# Fitting a nanobody to a bacterial transcriptional regulator

A site that mixes charged, polar and greasy side chains poses an awkward problem: a binder has to cover nonpolar surface without stranding polar groups away from water. The target here, a transcriptional regulator from Pseudomonadota, offered such a site, mostly on helices.

Target sequence: MTELKSLLLSMPFDERECFAAQCGTSIGYLNKAMSKKQKLGPILCVRIEKFSQGKVTRKQLRKDDWQEIWPELLTTKA

Starting nanobody: QVQLVESGGGLVQAGDSLRLSCAASGRTSDIFSMAWFRQAPGKEREFVAAIRWYGGYTYYADSVRGRFTISKDNAKNTVNLRMNSLKSEDTAIYYCAARVFFTPSYGLPESDFDYWGQGTQVTVSS

Structure prediction before any mutation:
């Protein structure tokens, strides 16, 4: 979640709200999840990776269980 | 992925108003912001106005501030540009563009925009 926090802090506040809405959530939810160290749902993780252009990855957001959620990433060559 | 279609261009007299529309289709939930650019003959394409897809924040070039209004119709996935007090200097091809990705730059370079419409001609006669 450190990577997500760094990404959001790189944005003006209004862009943070827009980014969260683009991902299908709210900045309030993301801030709460980061503060309480809550796991983000798999779909939200995928959208964060997509719209951050890989600066924040779904592996980073789901460090403990990404292998079970996205087993195809274990065999990806690049 | 995102398709943009402009409409509403035409020939008008100086001082008139005109309304351009840009209909977005496809993966419109992916859009971060929409913008209008314009290109006059022999000039580079320049920024006109932009709106955030979520939240509705608006931005204007100084040359159009107070005369042009950008807005979004959420029900129709349409962005509009109302152009008031038109001048001959406003004559150009107007392009609708969509930006999907956040970038750290606050300039409005056209390179930040991923999808473009075909353009609509606006001609303002004296």
């Amino acid at each position: 979640m450190t990577e997500l926090k760094s990404l959001l802090l790189s944005m003006p506040f209004d862009e943070r709200e827009c980014f969260a809405a683009q991902c299908g959530t709210s900045i309030g939810y993301l801030n709460k999840a980061m503060s309480k160290k809550q796991k983000l749902g798999p779909i939200l993780c995928v959208r964060i990776e997509k719209f951050s252009q890989g600066k924040v990855t779904r592996k980073q957001l789901r460090k403990d269980d990404w292998q079970e959620i996205w087993p195809e990433l274990l065999t990806t060559k690049a | 992925q995102v398709q943009l279609v402009e409409s509403g261009g035409g020939l008008v007299q100086a001082g008139d108003s005109l309304r351009l529309s840009c209909a977005a289709s496809g993966r419109t939930s992916d859009i971060f912001s929409m913008a209008w650019f314009r290109q006059a003959p022999g000039k580079e394409r320049e920024f006109v106005a932009a709106i955030r897809w979520y939240g509705g924040y608006t931005y204007y070039a100084d040359s159009v501030r107070g005369r042009f209004t950008i807005s979004k119709d959420n029900a129709k996935n349409t962005v509009n540009l109302r152009m008031n007090s038109l001048k001959s200097e406003d004559t150009a091809i107007y392009y609708c563009a969509a930006r999907v990705f956040f970038t750290p730059s606050y300039g409005l370079p056209e390179s930040d925009f991923d999808y473009w419409g075909q353009g609509t001609q606006v001609t303002v006669s004296s």

All structures and binding effects described here were predicted by a model, and none is an experimental finding. Residues are numbered sequentially along each chain, without an antibody scheme. Each design was made from the best so far, called the parent.

## D30L

The predicted effect of D30L on binding was detrimental. In CDR1, Asp30 had formed a salt bridge with target Lys50 and a backbone hydrogen bond to Gln22, while resting against Phe51. The variant could not be placed reliably, but losing the charge pair was a plausible cost.

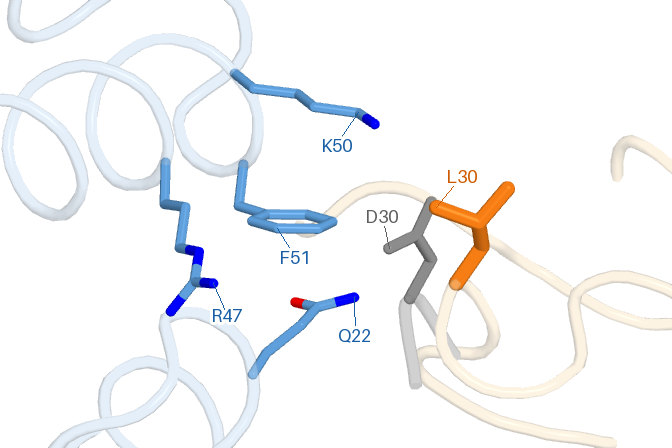
D30L beside target Gln22, Lys50 and Phe51, with the old side chain gray, the new one orange and target residues blue. Here and below, any dashes link polar atoms that lie close in one sampled model; the text goes by what most predictions agree on, which may be fewer bonds.

## F101R

As a variant of the parent, F101R was a weaker predicted binder. Phe101 in CDR3 had lain against target Phe51 and Gln53. No dependable pose emerged with arginine, whose charged tip may have been a poor substitute for a ring there.

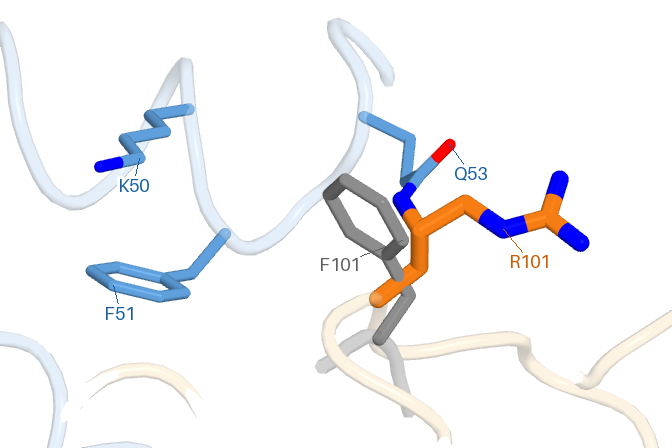
F101R with target Lys50, Phe51 and Gln53.

## Y54L

Carrying Y54L, the nanobody was expected to bind more weakly than the parent. Tyr54 in CDR2 had covered target Cys18, Ala21 and Gln22. Leucine perhaps lacked the breadth to span that helical surface, although the variant's placement was uncertain.

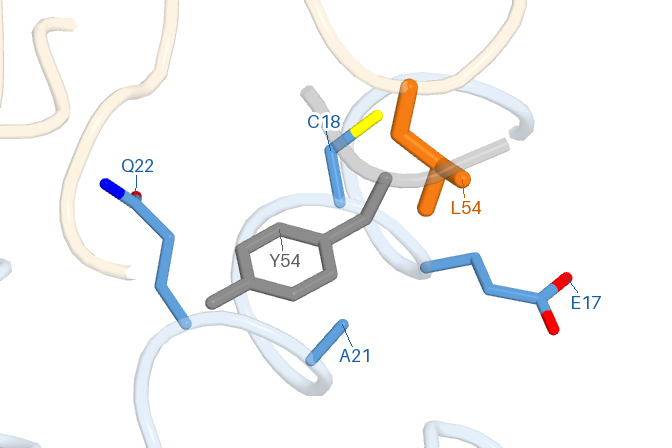
Y54L near target Cys18, Ala21 and Gln22.

## S29G, V100I and Y106N

For S29G, V100I and Y106N, the computed call was about even, so the parent stayed. In CDR3, Ile100 kept valine's backbone hydrogen bond to target Gln22 and its packing against Phe51, while Asn106 gave up tyrosine's contact with target Pro12. CDR1 position 29 still only grazed target Gln22.

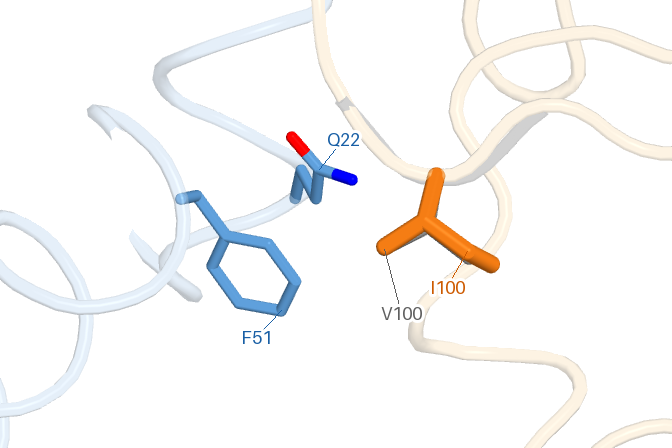
V100I with target Gln22 and Phe51.

## D30E, Y54F and F102I

Modelled binding by the D30E, Y54F and F102I variant trailed that of the parent. These chemically mild replacements altered a contact residue in every CDR, including Phe102, which had sat against target Met11 and Glu15. No trustworthy pose resulted, and no single replacement could be blamed.

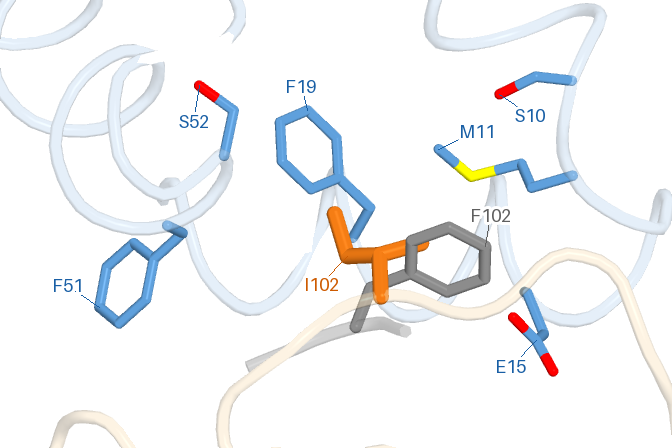
F102I among target Met11, Glu15, Phe19 and Phe51.

## Y57S, F101Y and L108E

Together, Y57S, F101Y and L108E were a large predicted gain for binding, and this design became the parent. Tyr101 kept the ring contacts with target Phe51 and Gln53. In CDR2, Ser57 only brushed target Asp14, where tyrosine had packed, and CDR3 position 108 remained without a lasting contact.

The binder also lost Arg52's salt bridge to target Asp14 and Tyr106's contact with target Pro12. The contacts did not explain the gain.

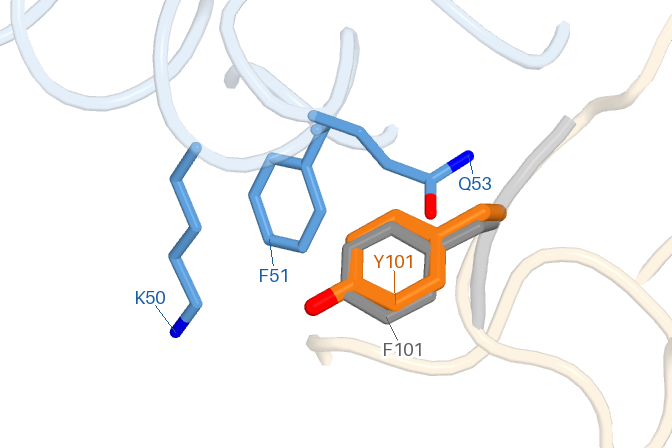
F101Y beside target Lys50, Phe51 and Gln53.

## Y54H, Y59R and V100N

The computed effect of Y54H, Y59R and V100N was detrimental. CDR2 position 59 traded a hydrogen bond to target Asp14 for a salt bridge with Glu15. Meanwhile His54 lost target Cys18, Asn100 lost target Phe51, and the binder's Phe32 lost target Phe19. The missing packing may have outweighed the new charge pair.

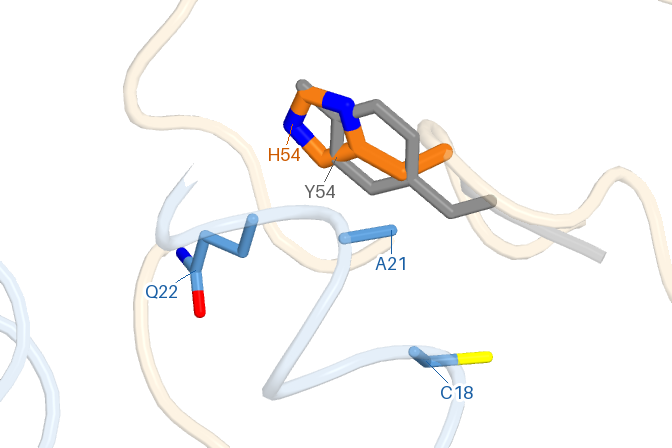
Y54H with target Cys18, Ala21 and Gln22.

## R52L

The R52L variant was a stronger predicted binder and was carried forward. Arg52 in CDR2 had paired with target Glu15 and touched Cys18. Leucine gave up the salt bridge but packed against target Asp14, Glu15 and Cys18, while the binder's Phe102 left target Pro12. A compact nonpolar side chain may have fitted this helix face better, despite the nearby acids.

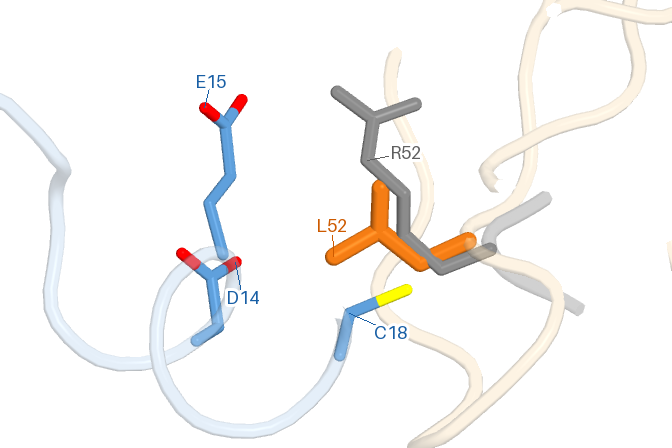
R52L beside target Asp14, Glu15 and Cys18.

## Y54T, Y101I and P104Y

With Y54T, Y101I and P104Y, the nanobody was expected to bind far more weakly than the parent. It lost the rings facing target Cys18 and Phe51, along with a CDR3 proline that had no steady contact but may have shaped the loop. Its pose was unresolved, leaving the cause open.

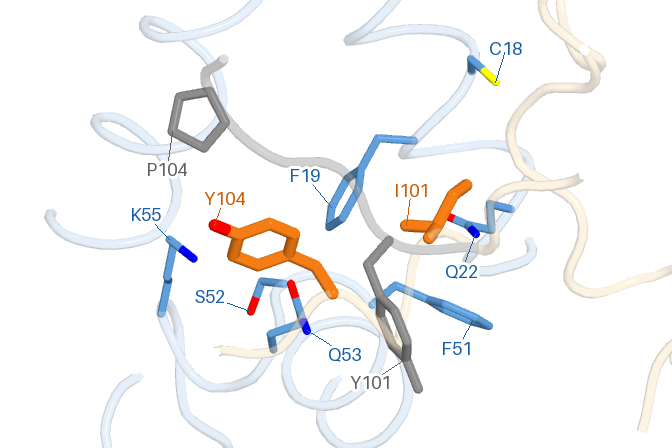
Y101I and P104Y laid onto the parent's pose, near target Phe19, Gln22, Phe51 and Gln53.

## Y59K and E110A

For Y59K with E110A, the prediction was better binding, and both joined the parent. Lys59 dropped tyrosine's hydrogen bond to target Asp14, and neither it nor CDR3 position 110 held a steady contact. The binder's Tyr106 regained target Pro12. Both replacements made the binder more positive, which might have suited the site's acidic residues.

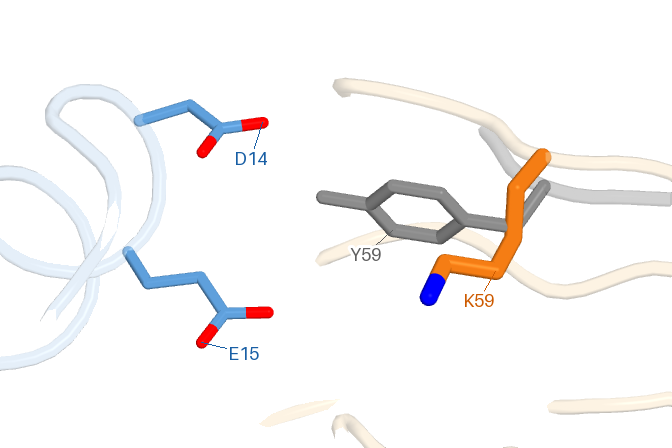
Y59K near target Asp14 and Glu15.

## L52R

Predicted binding by the L52R variant fell far behind that of the parent. Arginine recovered its salt bridge with target Glu15, but binder positions 52 and 57 both stopped packing against target Asp14, and Phe102 replaced Tyr106 at target Pro12. This reversal supported the idea that fit mattered more here than charge pairing.

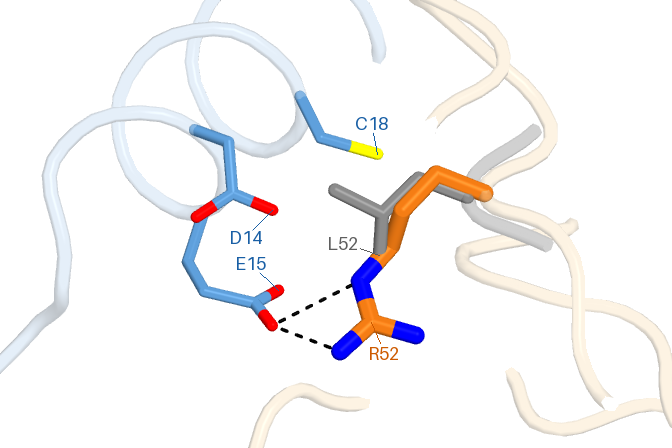
L52R with target Asp14, Glu15 and Cys18.

## R27H, L52F and W53P

R27H, L52F and W53P were a large computed loss for binding. His27 removed a CDR1 positive charge from near target Lys50, but Phe52 kept only target Glu15 of leucine's partners. Pro53, like tryptophan, skimmed target Cys18. The binder's Tyr54 shifted from target Gln22 toward Glu17, suggesting a disturbed CDR2, and Tyr106 left target Pro12.

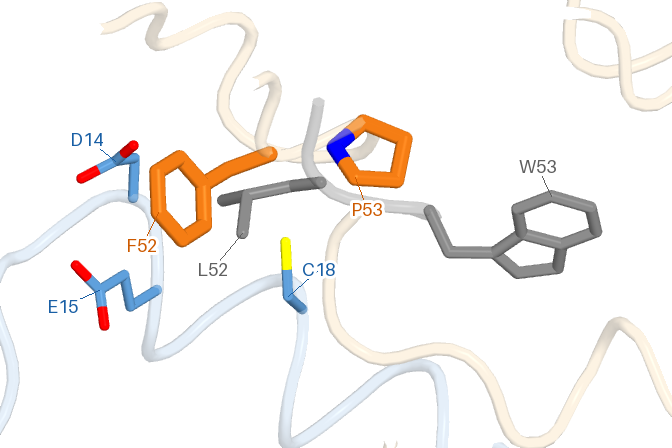
L52F and W53P near target Asp14, Glu15 and Cys18.

## Y54N

The modelled effect of Y54N was strongly detrimental. Asparagine still touched target Cys18 and Ala21 but no longer reached Gln22, and the binder's Tyr106 lost target Pro12. As a lone replacement, it suggested that tyrosine's broad coverage was valuable.

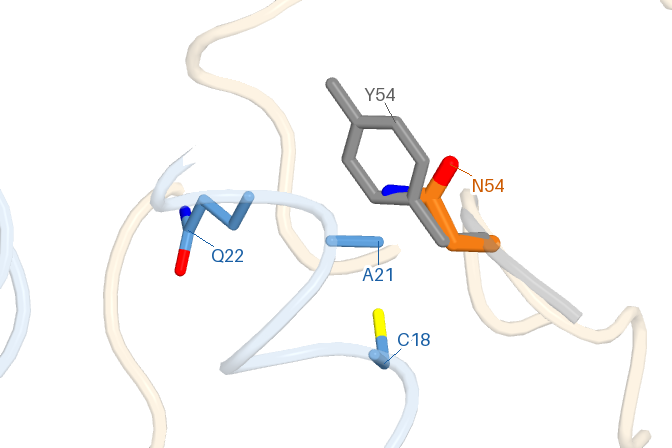
Y54N beside target Cys18, Ala21 and Gln22.

## S29Y and Y101S

The design with S29Y and Y101S was a far weaker predicted binder. Position 29 still scarcely met target Gln22. Ser101 hydrogen-bonded to target Gln53, but both it and Val100 lost target Phe51, a plausible cause. Elsewhere, target Glu15 gained a salt bridge with the binder's Lys59 but also a like-charged neighbor in Glu108.

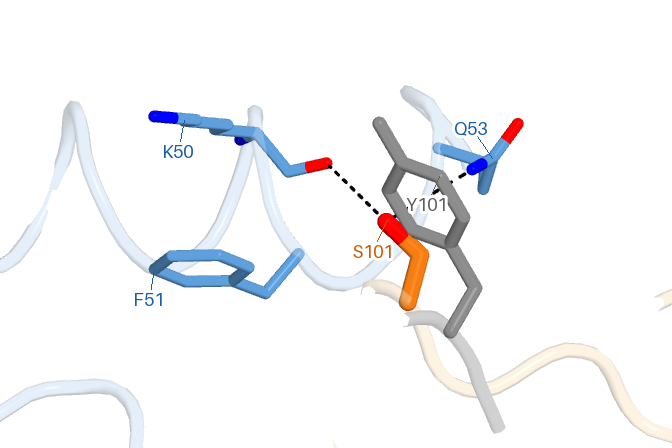
Y101S with target Lys50, Phe51 and Gln53.

## R99V

Carrying R99V, the nanobody was expected to bind far more weakly than the parent. Arg99 in CDR3 had made only glancing contact with target Glu15, and valine made no steady contact. So small a change did not explain the outcome, though arginine may have supplied useful charge or loop support.

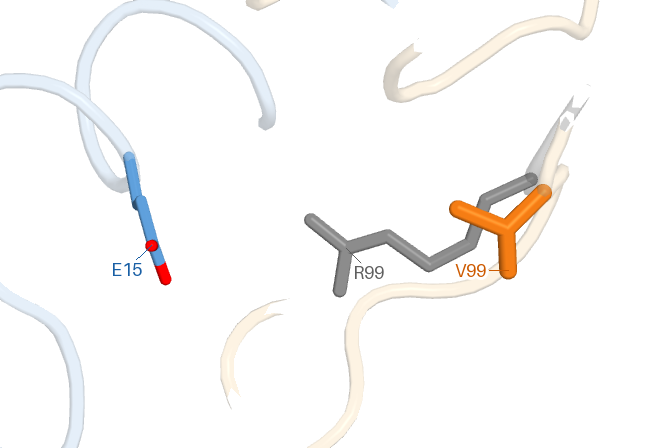
R99V near target Glu15.

## Y54F, Y101I and Y106V

For Y54F, Y101I and Y106V, the computed call was far worse. Phe54 and Ile101 kept their predecessors' partners, while Val106 lost target Pro12. The binder's Phe102 left target Glu15 for Leu7 and a backbone hydrogen bond with Phe51, and Lys59 paired with target Glu15. The rearrangement hinted at a differently seated CDR3 without identifying a culprit.

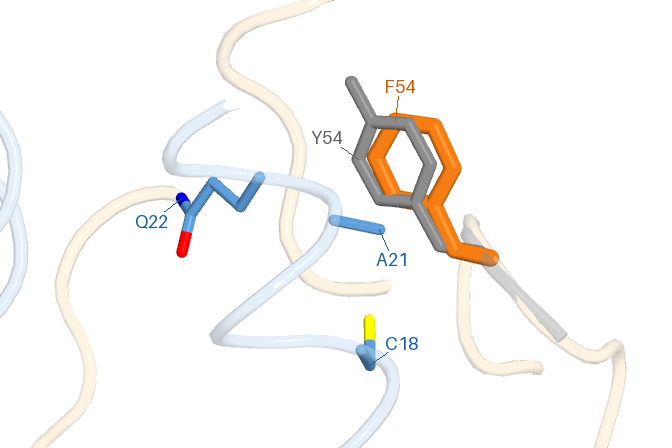
Y54F beside target Cys18, Ala21 and Gln22.

## R27K, Y54S and V100Q

Modelled binding by the R27K, Y54S and V100Q variant trailed the parent's by a wide margin. Lys27 kept a positive charge near target Lys50, and Ser54 reached only target Cys18. Gln100 held the backbone hydrogen bond to target Gln22 but lost Phe51, while Tyr106 left target Pro12. Thinner packing was a likely cost.

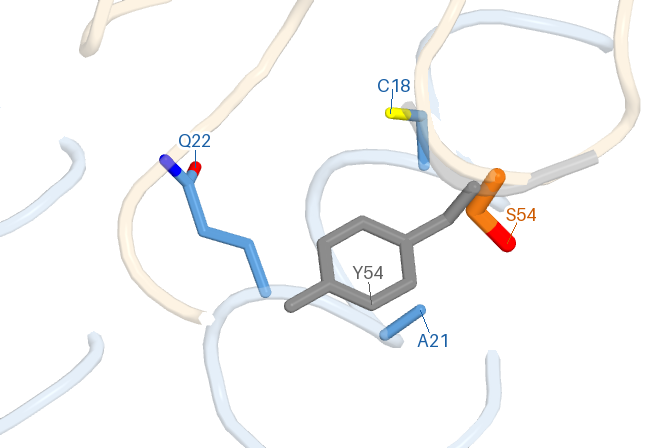
Y54S with target Cys18, Ala21 and Gln22.

## L52Y and F102L

L52Y with F102L was a large predicted loss for binding. Tyrosine may have crowded leucine's place against target Asp14, Glu15 and Cys18, or Leu102 may have covered target Met11 and Glu15 less well. With no reliable pose, both remained guesses.

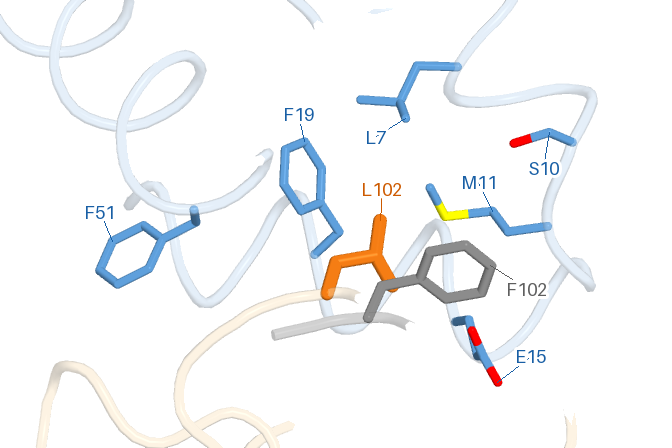
F102L among target Leu7, Met11, Glu15 and Phe19.

## What the predictions favored

The best design carried R52L, Y57S, Y59K, F101Y, L108E and E110A, and was predicted to bind far better than the start.

Final sequence: QVQLVESGGGLVQAGDSLRLSCAASGRTSDIFSMAWFRQAPGKEREFVAAILWYGGSTKYADSVRGRFTISKDNAKNTVNLRMNSLKSEDTAIYYCAARVYFTPSYGEPASDFDYWGQGTQVTVSS

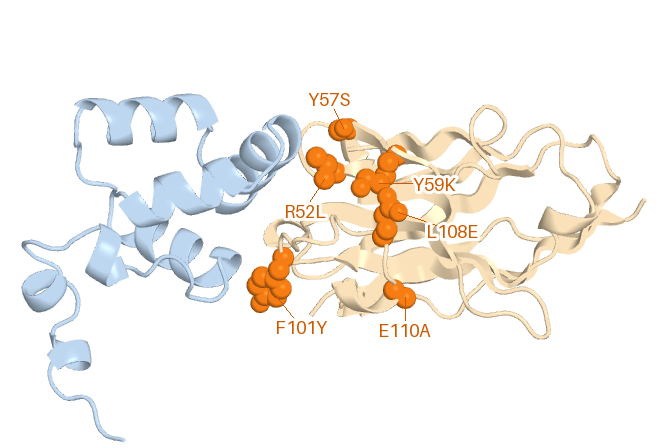
The final complex, with the target pale blue, the binder pale orange and side chains that differ from the start as orange spheres.

The predictions favored broad packing. Binder Phe32 and Tyr54 covered the target helix around Cys18 and Gln22, Val100 and Tyr101 met target Phe51, and Phe102 lay against target Met11 and Glu15. Every design that replaced Tyr54 or removed the ring at 101 or 102 fared worse, though usually with other replacements alongside. Position 100 appeared to accept valine or isoleucine.

Charge preferences depended on position. The predictions favored Asp30 opposite target Lys50 and keeping Arg99, yet preferred leucine at 52 to a salt-bridging arginine. Designs with aromatic residues at 52, or polar ones at 100, also did poorly, although those replacements were never isolated. Above all, the predictions argued against shrinking the interface rings or giving up packing for a salt bridge.